The starting design was a 64-residue minibinder that laid two helices against its target, an FeS cluster biogenesis domain-containing protein from Enterococcus. All structures and binding outcomes described here were computed, and none was measured.

Target sequence: MYLEIADELKPRFEDYLKDSVVVLDLDDGVGKYTKVGFCSLDISFRFLVLRKDQDRSDYQAPLESNVGELFVKEHSVIHLDEKMKLEFDAPRGLTKLKGTSGLIDGNVQIIDLREQ

Starting binder sequence: GAKVRELLGKLEDAAEKISFTSSKIKKAKENPDEVPPEILIKLKKQRAKAIRKYYDVLRALRAQ

Predicted starting complex, target first:
């Protein structure tokens, strides 16, 4: 499973990966970092930036990329594709996760949790 | 103009989401032992939402 991060986004991820762990989170209402009051009928993806000493026991499956190794929840793999792209839609200011079969998530957030 | 380009981007996004969720639903139906029933339900709801979005955007384009 591989994620190609677009040139516009690479410097940001490269900076994070110098001293942090980055995970791709399926926000499905399950897990340590689930939003309070989240309705499990809506599925969305987020990148979470974690300190290396933060609990990431839910994120053990490797996700290779052109900026380095990321991690995902094992059970979220079924919602992903073998080849994926993280693209930036500059006119609309949106970060999009795409797979070989289409658009996985059209508005992906990157959330820094290092101060928790 | 800029409004039409924005709406076309939204239409393309909705169409690509329909394609993605349709592909995943097909794979889930072909491999029922590998996909929990609750995941199939969520995929169908995501697809339905994307279809509604597609037609909402199409109506907005026709009003331009």
């Amino acid at each position: 499973m591989y994620l190609e991060i677009a040139d516009e986004l690479k410097p940001r991820f490269e900076d994070y990966l110098k001293d942090s762990v980055v995970v791709l989170d399926l926000d499905d209402g399950v897990g340590k970092y689930t939003k309070v009051g989240f309705c499990s009928l809506d599925i969305s993806f987020r990148f979470l930036v974690l300190r290396k000493d933060q609990d990431r026991s839910d994120y053990q499956a490797p996700l290779e990329s052109n900026v380095g190794e990321l991690f995902v929840k094992e059970h979220s793999v079924i919602h992903l594709d073998e080849k994926m792209k993280l693209e930036f839609d500059a006119p609309r200011g949106l970060t999009k996760l795409k797979g070989t079969s289409g658009l996985i998530d059209g508005n992906v957030q990157i959330i820094d949790l290092r101060e928790q | 103009g800029a409004k039409v380009r924005e709406l076309l981007g939204k239409l393309e996004d909705a169409a690509e989401k329909i394609s993605f969720t349709s592909s995943k639903i097909k794979k889930a139906k072909e491999n029922p032992d590998e996909v929990p029933p609750e995941i199939l339900i969520k995929l169908k709801k995501q697809r339905a939402k994307a279809i509604r979005k597609y037609y909402d955007v199409l109506r907005a384009l026709r009003a331009q």

On the binder's first helix, Asp13 formed salt bridges with target Arg92 and Lys96, and Glu16 paired with target Lys98. Binder Phe20 lay across target Ser101 to Ile104, while binder Lys24 reached the target segment from Ile78 to Asp81. On the second helix, Ile39 rested against target Ile78 and His79, and Lys42, Lys45, Gln46 and Lys49 met the target loop of Leu41, Asp42 and Ile43. Each variant was built on the current lead, meaning the best design up to that point.

Carrying K45H, the binder was predicted to bind much more strongly than the starting design. Both lysine and histidine at this second-helix position leaned on target Leu41, but with histidine present, neighbouring binder Gln46 gained a hydrogen bond to the Leu41 backbone. The compact ring may have let the helix settle against the loop better than a long, flexible lysine did. This variant became the current lead.

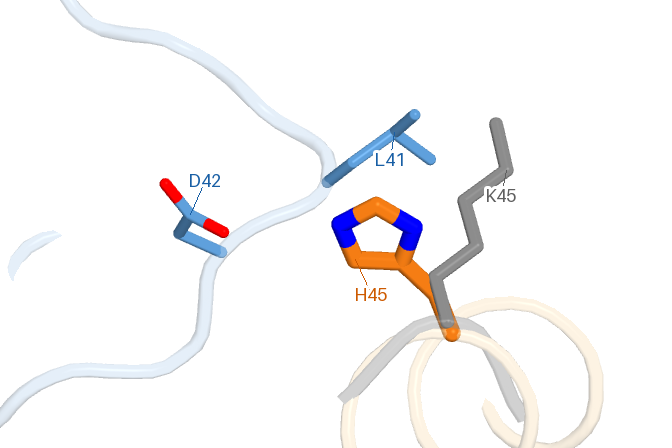
K45H is shown beside target Leu41 and Asp42, with the old side chain gray, the new one orange and target residues blue. Throughout, dashed lines are the polar contacts of just the one model drawn; a bond that most other predictions lack is treated as absent in the text.

With G9Y, the binder was predicted to be severely impaired in binding relative to the current lead. Gly9, on the first helix, had only grazed target Arg92, and the tyrosine variant could not be placed reliably on the target. Glycine has no side chain, so a bulky ring may have crowded a spot where the two proteins came close. The substitution was dropped.

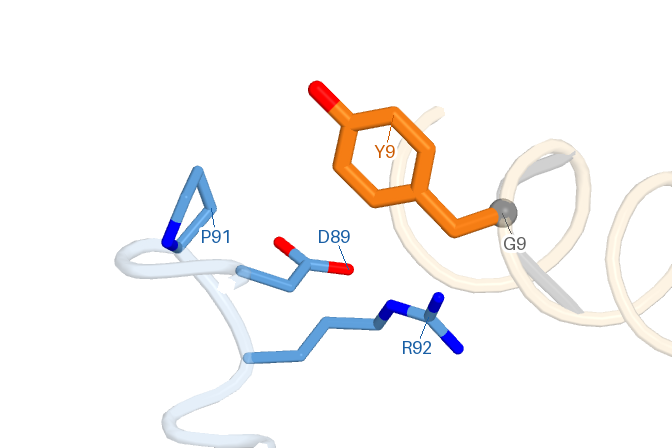
G9Y is laid onto the earlier design's pose near target Asp89, Pro91 and Arg92.

The modelled interaction made by the L43F variant gained strength over the current lead. Leu43, on the binder's second helix, had made no consistent contact with the target, whereas phenylalanine packed against target His79. Binder His45 also gained a hydrogen bond to target Asp42, while binder Gln46 lost its bond to the Leu41 backbone. The larger aromatic side chain plausibly reached a surface that leucine could not. L43F joined K45H in the current lead.

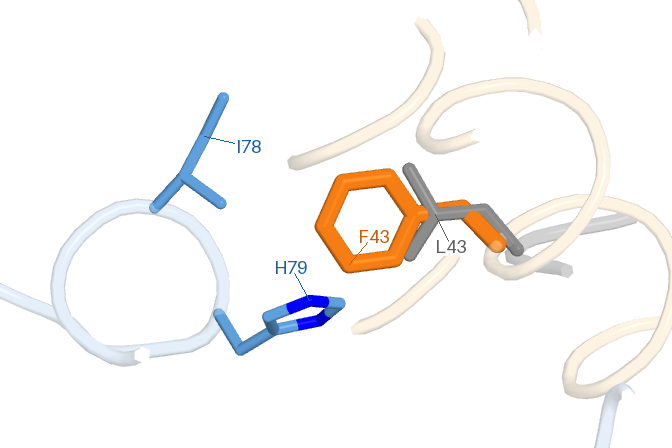
L43F is shown with target Ile78 and His79.

Together, K17Q/F20L sharply lowered predicted binding. On the first helix, Lys17 had hydrogen-bonded to the backbone of target Ile104, and Phe20 had covered target Ser101 to Ile104. The variant yielded no trustworthy bound structure and was set aside. Leucine may have been too small to replace the ring, although the pair alone could not show which substitution was responsible.

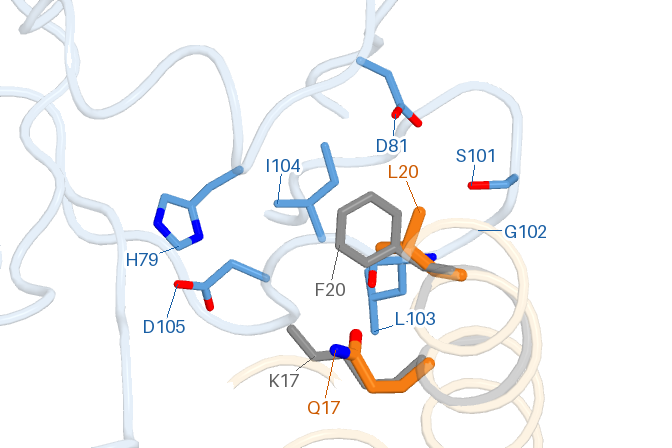
K17Q/F20L is laid onto the earlier design's pose near target His79, Asp81 and Ser101 to Asp105.

Judged against the current lead, E16Q conferred greatly diminished binding in the prediction. Binder Glu16 had combined its salt bridge to target Lys98 with packing and a backbone-to-backbone hydrogen bond at target Leu103. With glutamine, no dependable binding position emerged. Because glutamine is nearly the same size but neutral, the missing charge was the likely cause, and Glu16 stayed.

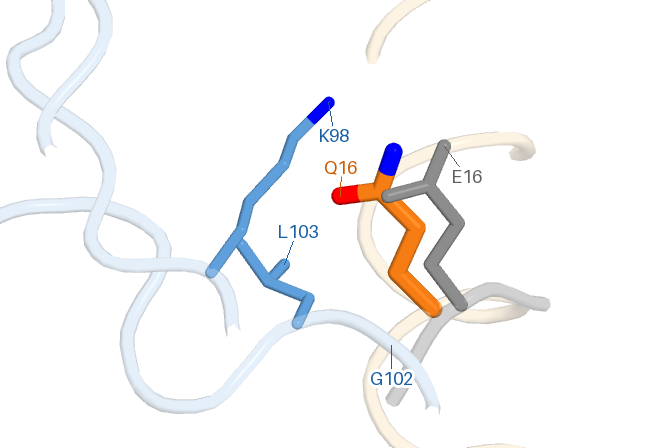
E16Q is laid onto the earlier design's pose beside target Lys98, Gly102 and Leu103.

For the E16D/I41S variant, binding was expected to decrease steeply relative to the current lead. Binder Asp16 kept the contacts with target Leu103 but lost the salt bridge to Lys98, suggesting that the shorter acid could not reach. On the second helix, Ser41 gave up the faint contact that isoleucine had made with target Leu41. Either substitution could have contributed, and neither was kept.

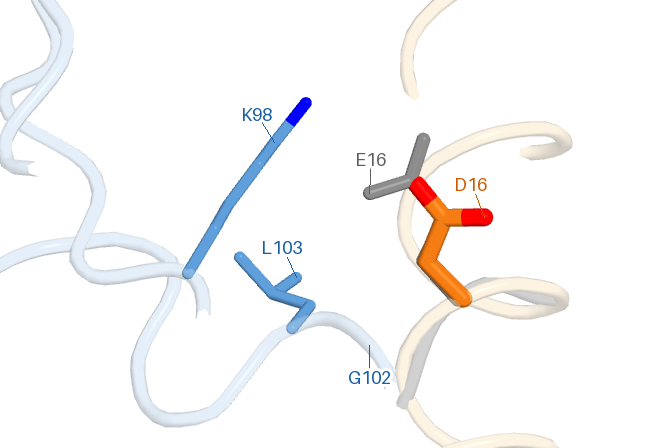
E16D is shown with target Lys98, Gly102 and Leu103.

Carrying K17S, the binder was predicted to bind about as well as the current lead, which was retained. Serine lost the lysine's hydrogen bond to the backbone of target Ile104 and merely brushed Leu103. That bond therefore appeared dispensable, which pointed toward F20L as the more damaging part of K17Q/F20L without proving it.

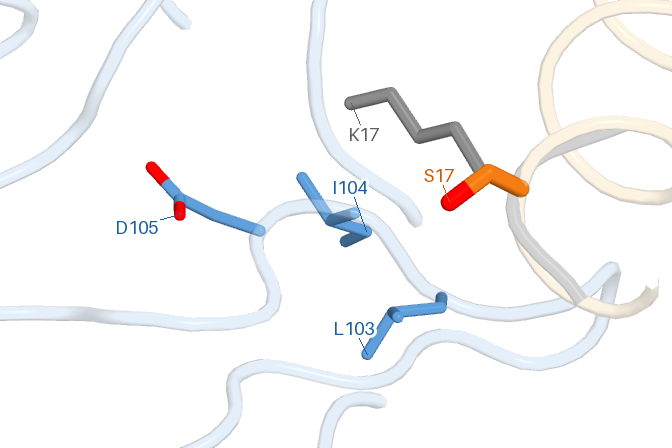
K17S is shown with target Leu103, Ile104 and Asp105.

With E16W, the binder was heavily impaired in computed binding relative to the current lead. Tryptophan removed the carboxylate that had paired with target Lys98, and the variant found no convincing position on the target. Its bulk may have added to the problem, but the results with glutamine, aspartate and tryptophan all fitted a need for a negative charge with enough reach. Glu16 was again retained.

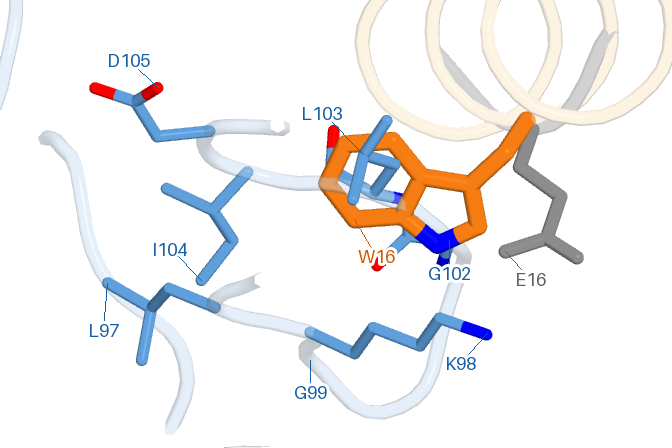
E16W is laid onto the earlier design's pose among target Leu97 to Gly99 and Gly102 to Asp105.

The predicted interaction made by the E6D variant kept about the strength of the current lead. Glu6, early in the first helix, had made only glancing contact with target Arg92, whereas aspartate formed a salt bridge with it. An ion pair near the edge of an interface competes with water, which may explain why this one brought no clear benefit. E6D was not carried forward.

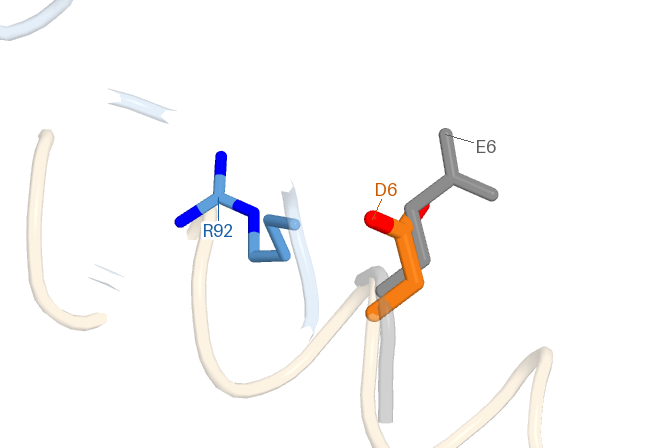
E6D is shown with target Arg92.

Here I39M lowered the expected binding. Methionine at this second-helix position lay against target Ile78 and His79 just as isoleucine had, so the contacts did not explain the difference. One possibility is that the more flexible side chain cost more to hold in place. The current lead kept Ile39.

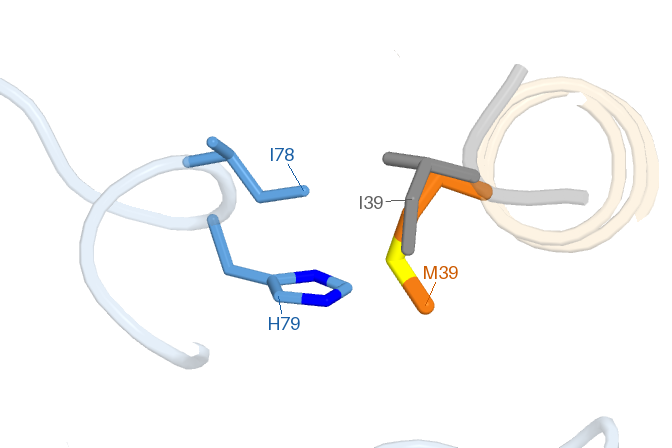
I39M is shown with target Ile78 and His79.

Set against the current lead, S19Y conferred much weaker modelled binding and was discarded. Ser19, on the first helix, had hydrogen-bonded to the backbone of target Ser101, while tyrosine only packed against that residue. Both side chains carry a hydroxyl, but tyrosine holds it much farther out, presumably too far to make the same bond.

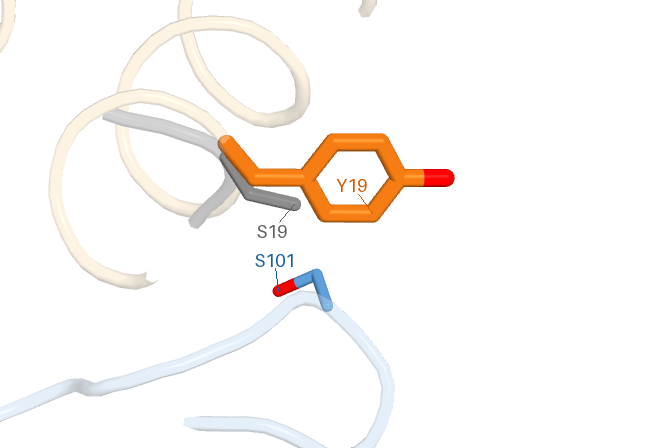
S19Y is shown with target Ser101.

Once Q46V was introduced, binding was expected to fall far below that of the current lead. Binder Gln46 had rested on target Ile43, and no reliable complex was obtained with valine. A short, beta-branched side chain may have failed to reach the target loop, and it is also less favourable within a helix. Glutamine remained.

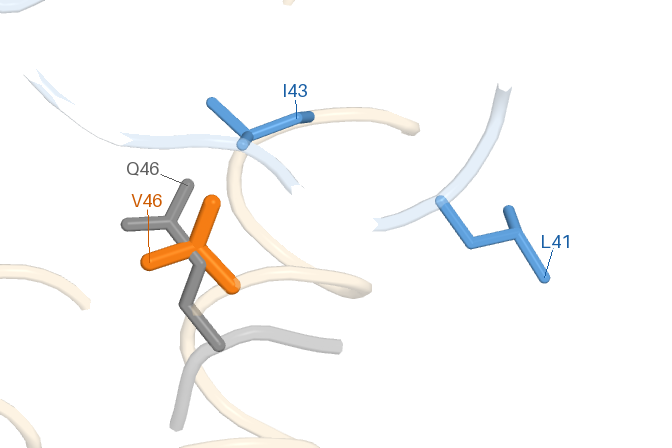
Q46V is shown with target Leu41 and Ile43.

Carrying K10Q/S23A, the binder was predicted to bind more strongly than the current lead. Before and after these first-helix substitutions, position 10 only skimmed target Arg92 and position 23 only skimmed target Ser101. The gains lay elsewhere: binder Glu6 now packed against Arg92 and formed a salt bridge with it, and binder His45 packed against target Asp42. Removing a positive charge near the arginine may have helped, as may alanine's preference for helices, but neither substitution was tested alone. Both entered the current lead, alongside K45H and L43F.

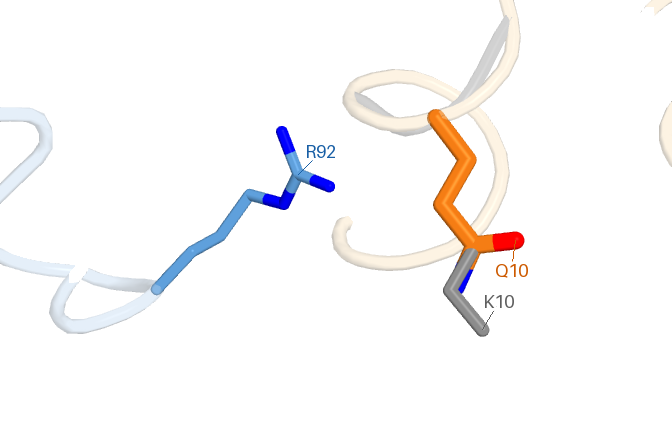
K10Q is shown with target Arg92.

With G9Y made in this new background, the binder was again predicted to be severely impaired in binding. The backbone of binder Gly9 now hydrogen-bonded to target Arg92, and tyrosine once more left the binder without a credible placement. The repeated result supported the idea that there was little room at this point on the helix, and glycine was kept.

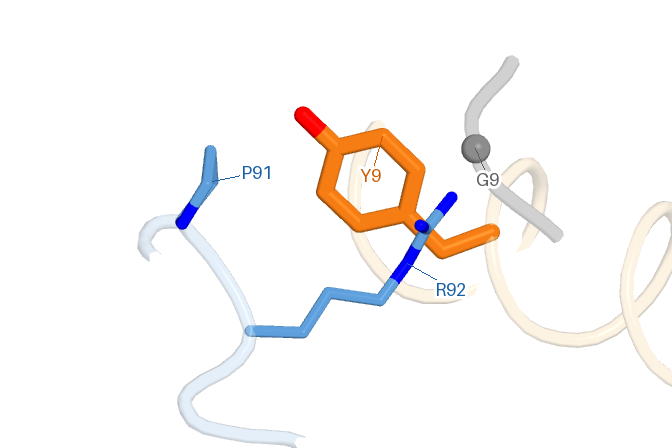
G9Y is shown with target Pro91 and Arg92.

The computed interaction made by the D13S variant lost a great deal of strength against the current lead. Binder Asp13 had bridged target Arg92 and Lys96 while touching Leu103, but the serine variant's bound arrangement was uncertain. A small neutral side chain presumably could not satisfy this positively charged patch. D13S was not adopted.

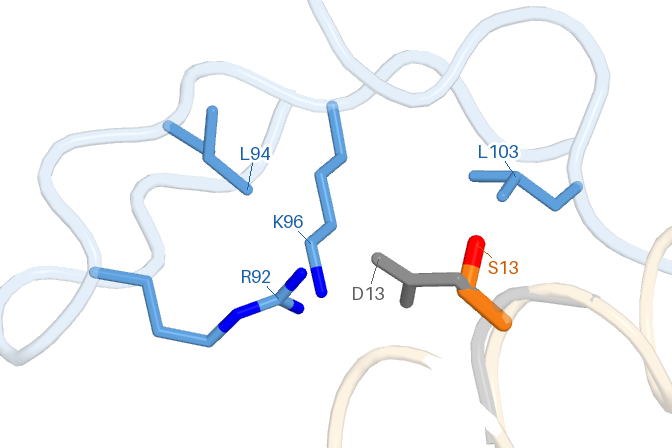
D13S is laid onto the earlier design's pose near target Arg92, Leu94, Lys96 and Leu103.

In combination, Q10Y/D13N lowered predicted binding. Binder Asn13 still touched target Leu103 but exchanged the salt bridges for a hydrogen bond to Lys96. Binder Tyr10 packed against target Arg92, while binder Glu6 traded its packing and salt bridge there for a backbone hydrogen bond, and binder Gly9 lost its own bond to that arginine. The result fitted a preference for negative charge at position 13, though the tyrosine's share could not be separated. The current lead stood.

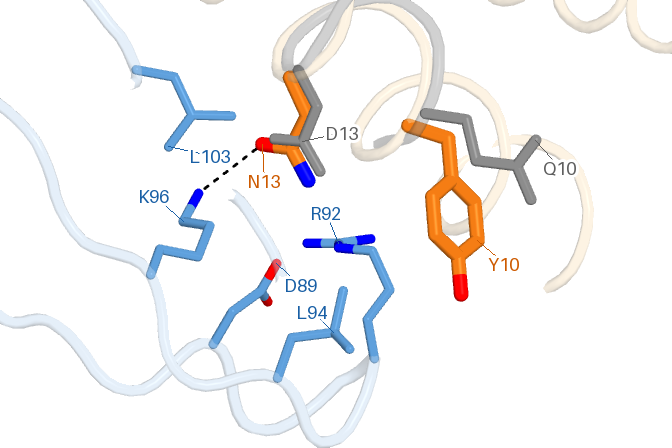
Q10Y/D13N is shown with target Asp89, Arg92, Leu94, Lys96 and Leu103.

Judged against the current lead, F20M conferred greatly diminished modelled binding. Methionine preserved the backbone hydrogen bond with target Ser101 and the packing from Ser101 to Ile104, although binder His45 no longer packed against target Asp42. These contacts hardly explained so large a drop. A flat, rigid ring may have fitted this surface better than an aliphatic chain, in keeping with the earlier variant containing F20L. Phe20 was retained.

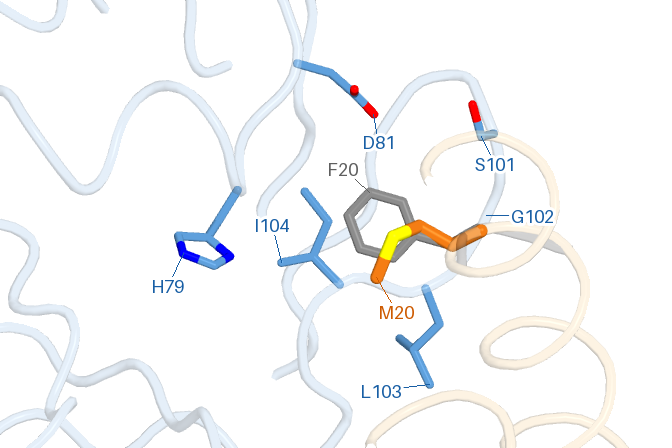
F20M is shown with target His79, Asp81 and Ser101 to Ile104.

For the K17F variant, binding was expected to decrease relative to the current lead. Phenylalanine packed against target Ile104 instead of hydrogen-bonding to its backbone, and binder His45 lost its packing against target Asp42. Since serine had given up the same hydrogen bond without evident cost, the ring's bulk or hydrophobicity was the likelier cause. Lys17 stayed.

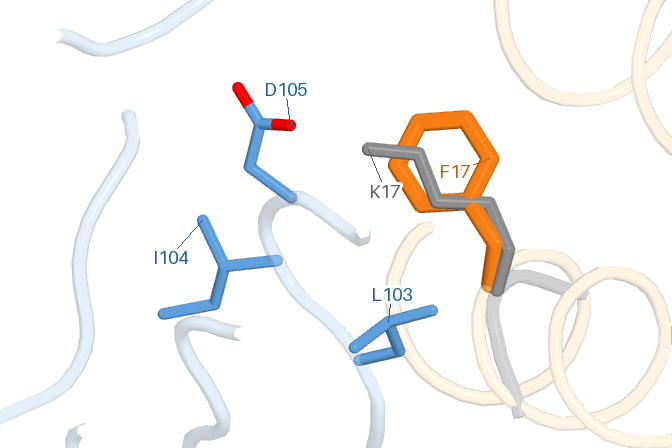
K17F is shown with target Leu103, Ile104 and Asp105.

Carrying I39M, now in the presence of K10Q/S23A, the binder was expected to bind more weakly than the current lead. Methionine again met target Ile78 and His79, and this time the packing between binder His45 and target Asp42 was lost. The earlier I39M variant had declined without that loss, so a better local fit of isoleucine seemed the simpler explanation. The substitution was rejected.

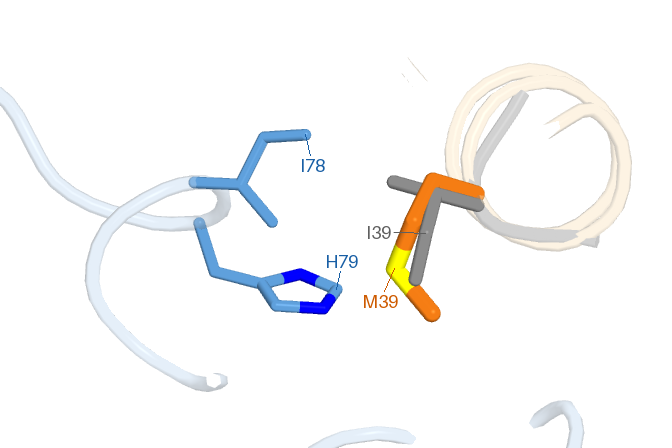
I39M is shown beside target Ile78 and His79.

The best design overall carried K10Q/S23A/L43F/K45H. Its interface was modelled with confidence, and it was predicted to bind far more strongly than the starting design.

Final binder sequence: GAKVRELLGQLEDAAEKISFTSAKIKKAKENPDEVPPEILIKFKHQRAKAIRKYYDVLRALRAQ

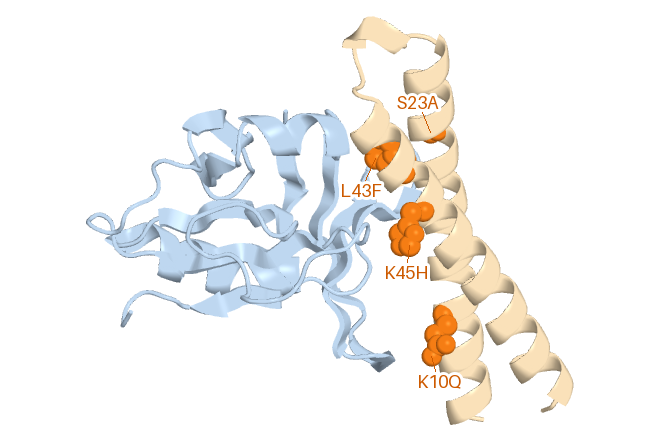
The whole final complex is shown with the target pale blue, the binder pale orange and the side chains that differ from the start as orange spheres.

Against this target, the predictions favoured a first helix that presented acids to the basic surface: Asp13 for target Arg92 and Lys96, and the longer Glu16 for target Lys98. They also favoured the aromatic Phe20 across target Ser101 to Ile104, the small hydrogen-bonding Ser19 beside it, and glycine at position 9, close to target Arg92. Binder Gln10 and Ala23 were favoured as a pair, while position 6 accepted either acid and position 17 accepted lysine or serine.

On the second helix, the predictions favoured branched Ile39 against target Ile78 and His79, aromatic Phe43 against His79, and a histidine ring at position 45 with Gln46 along the target loop from Leu41 to Ile43. Binder Lys24 and Lys49 paired with target Asp81 and Asp42, respectively, but their importance was not tested. The changes to avoid, by these predictions, were large rings at binder positions 9, 16, 17 and 19, loss of the negative charge at 13 or 16, methionine at 20 or 39, and valine at 46.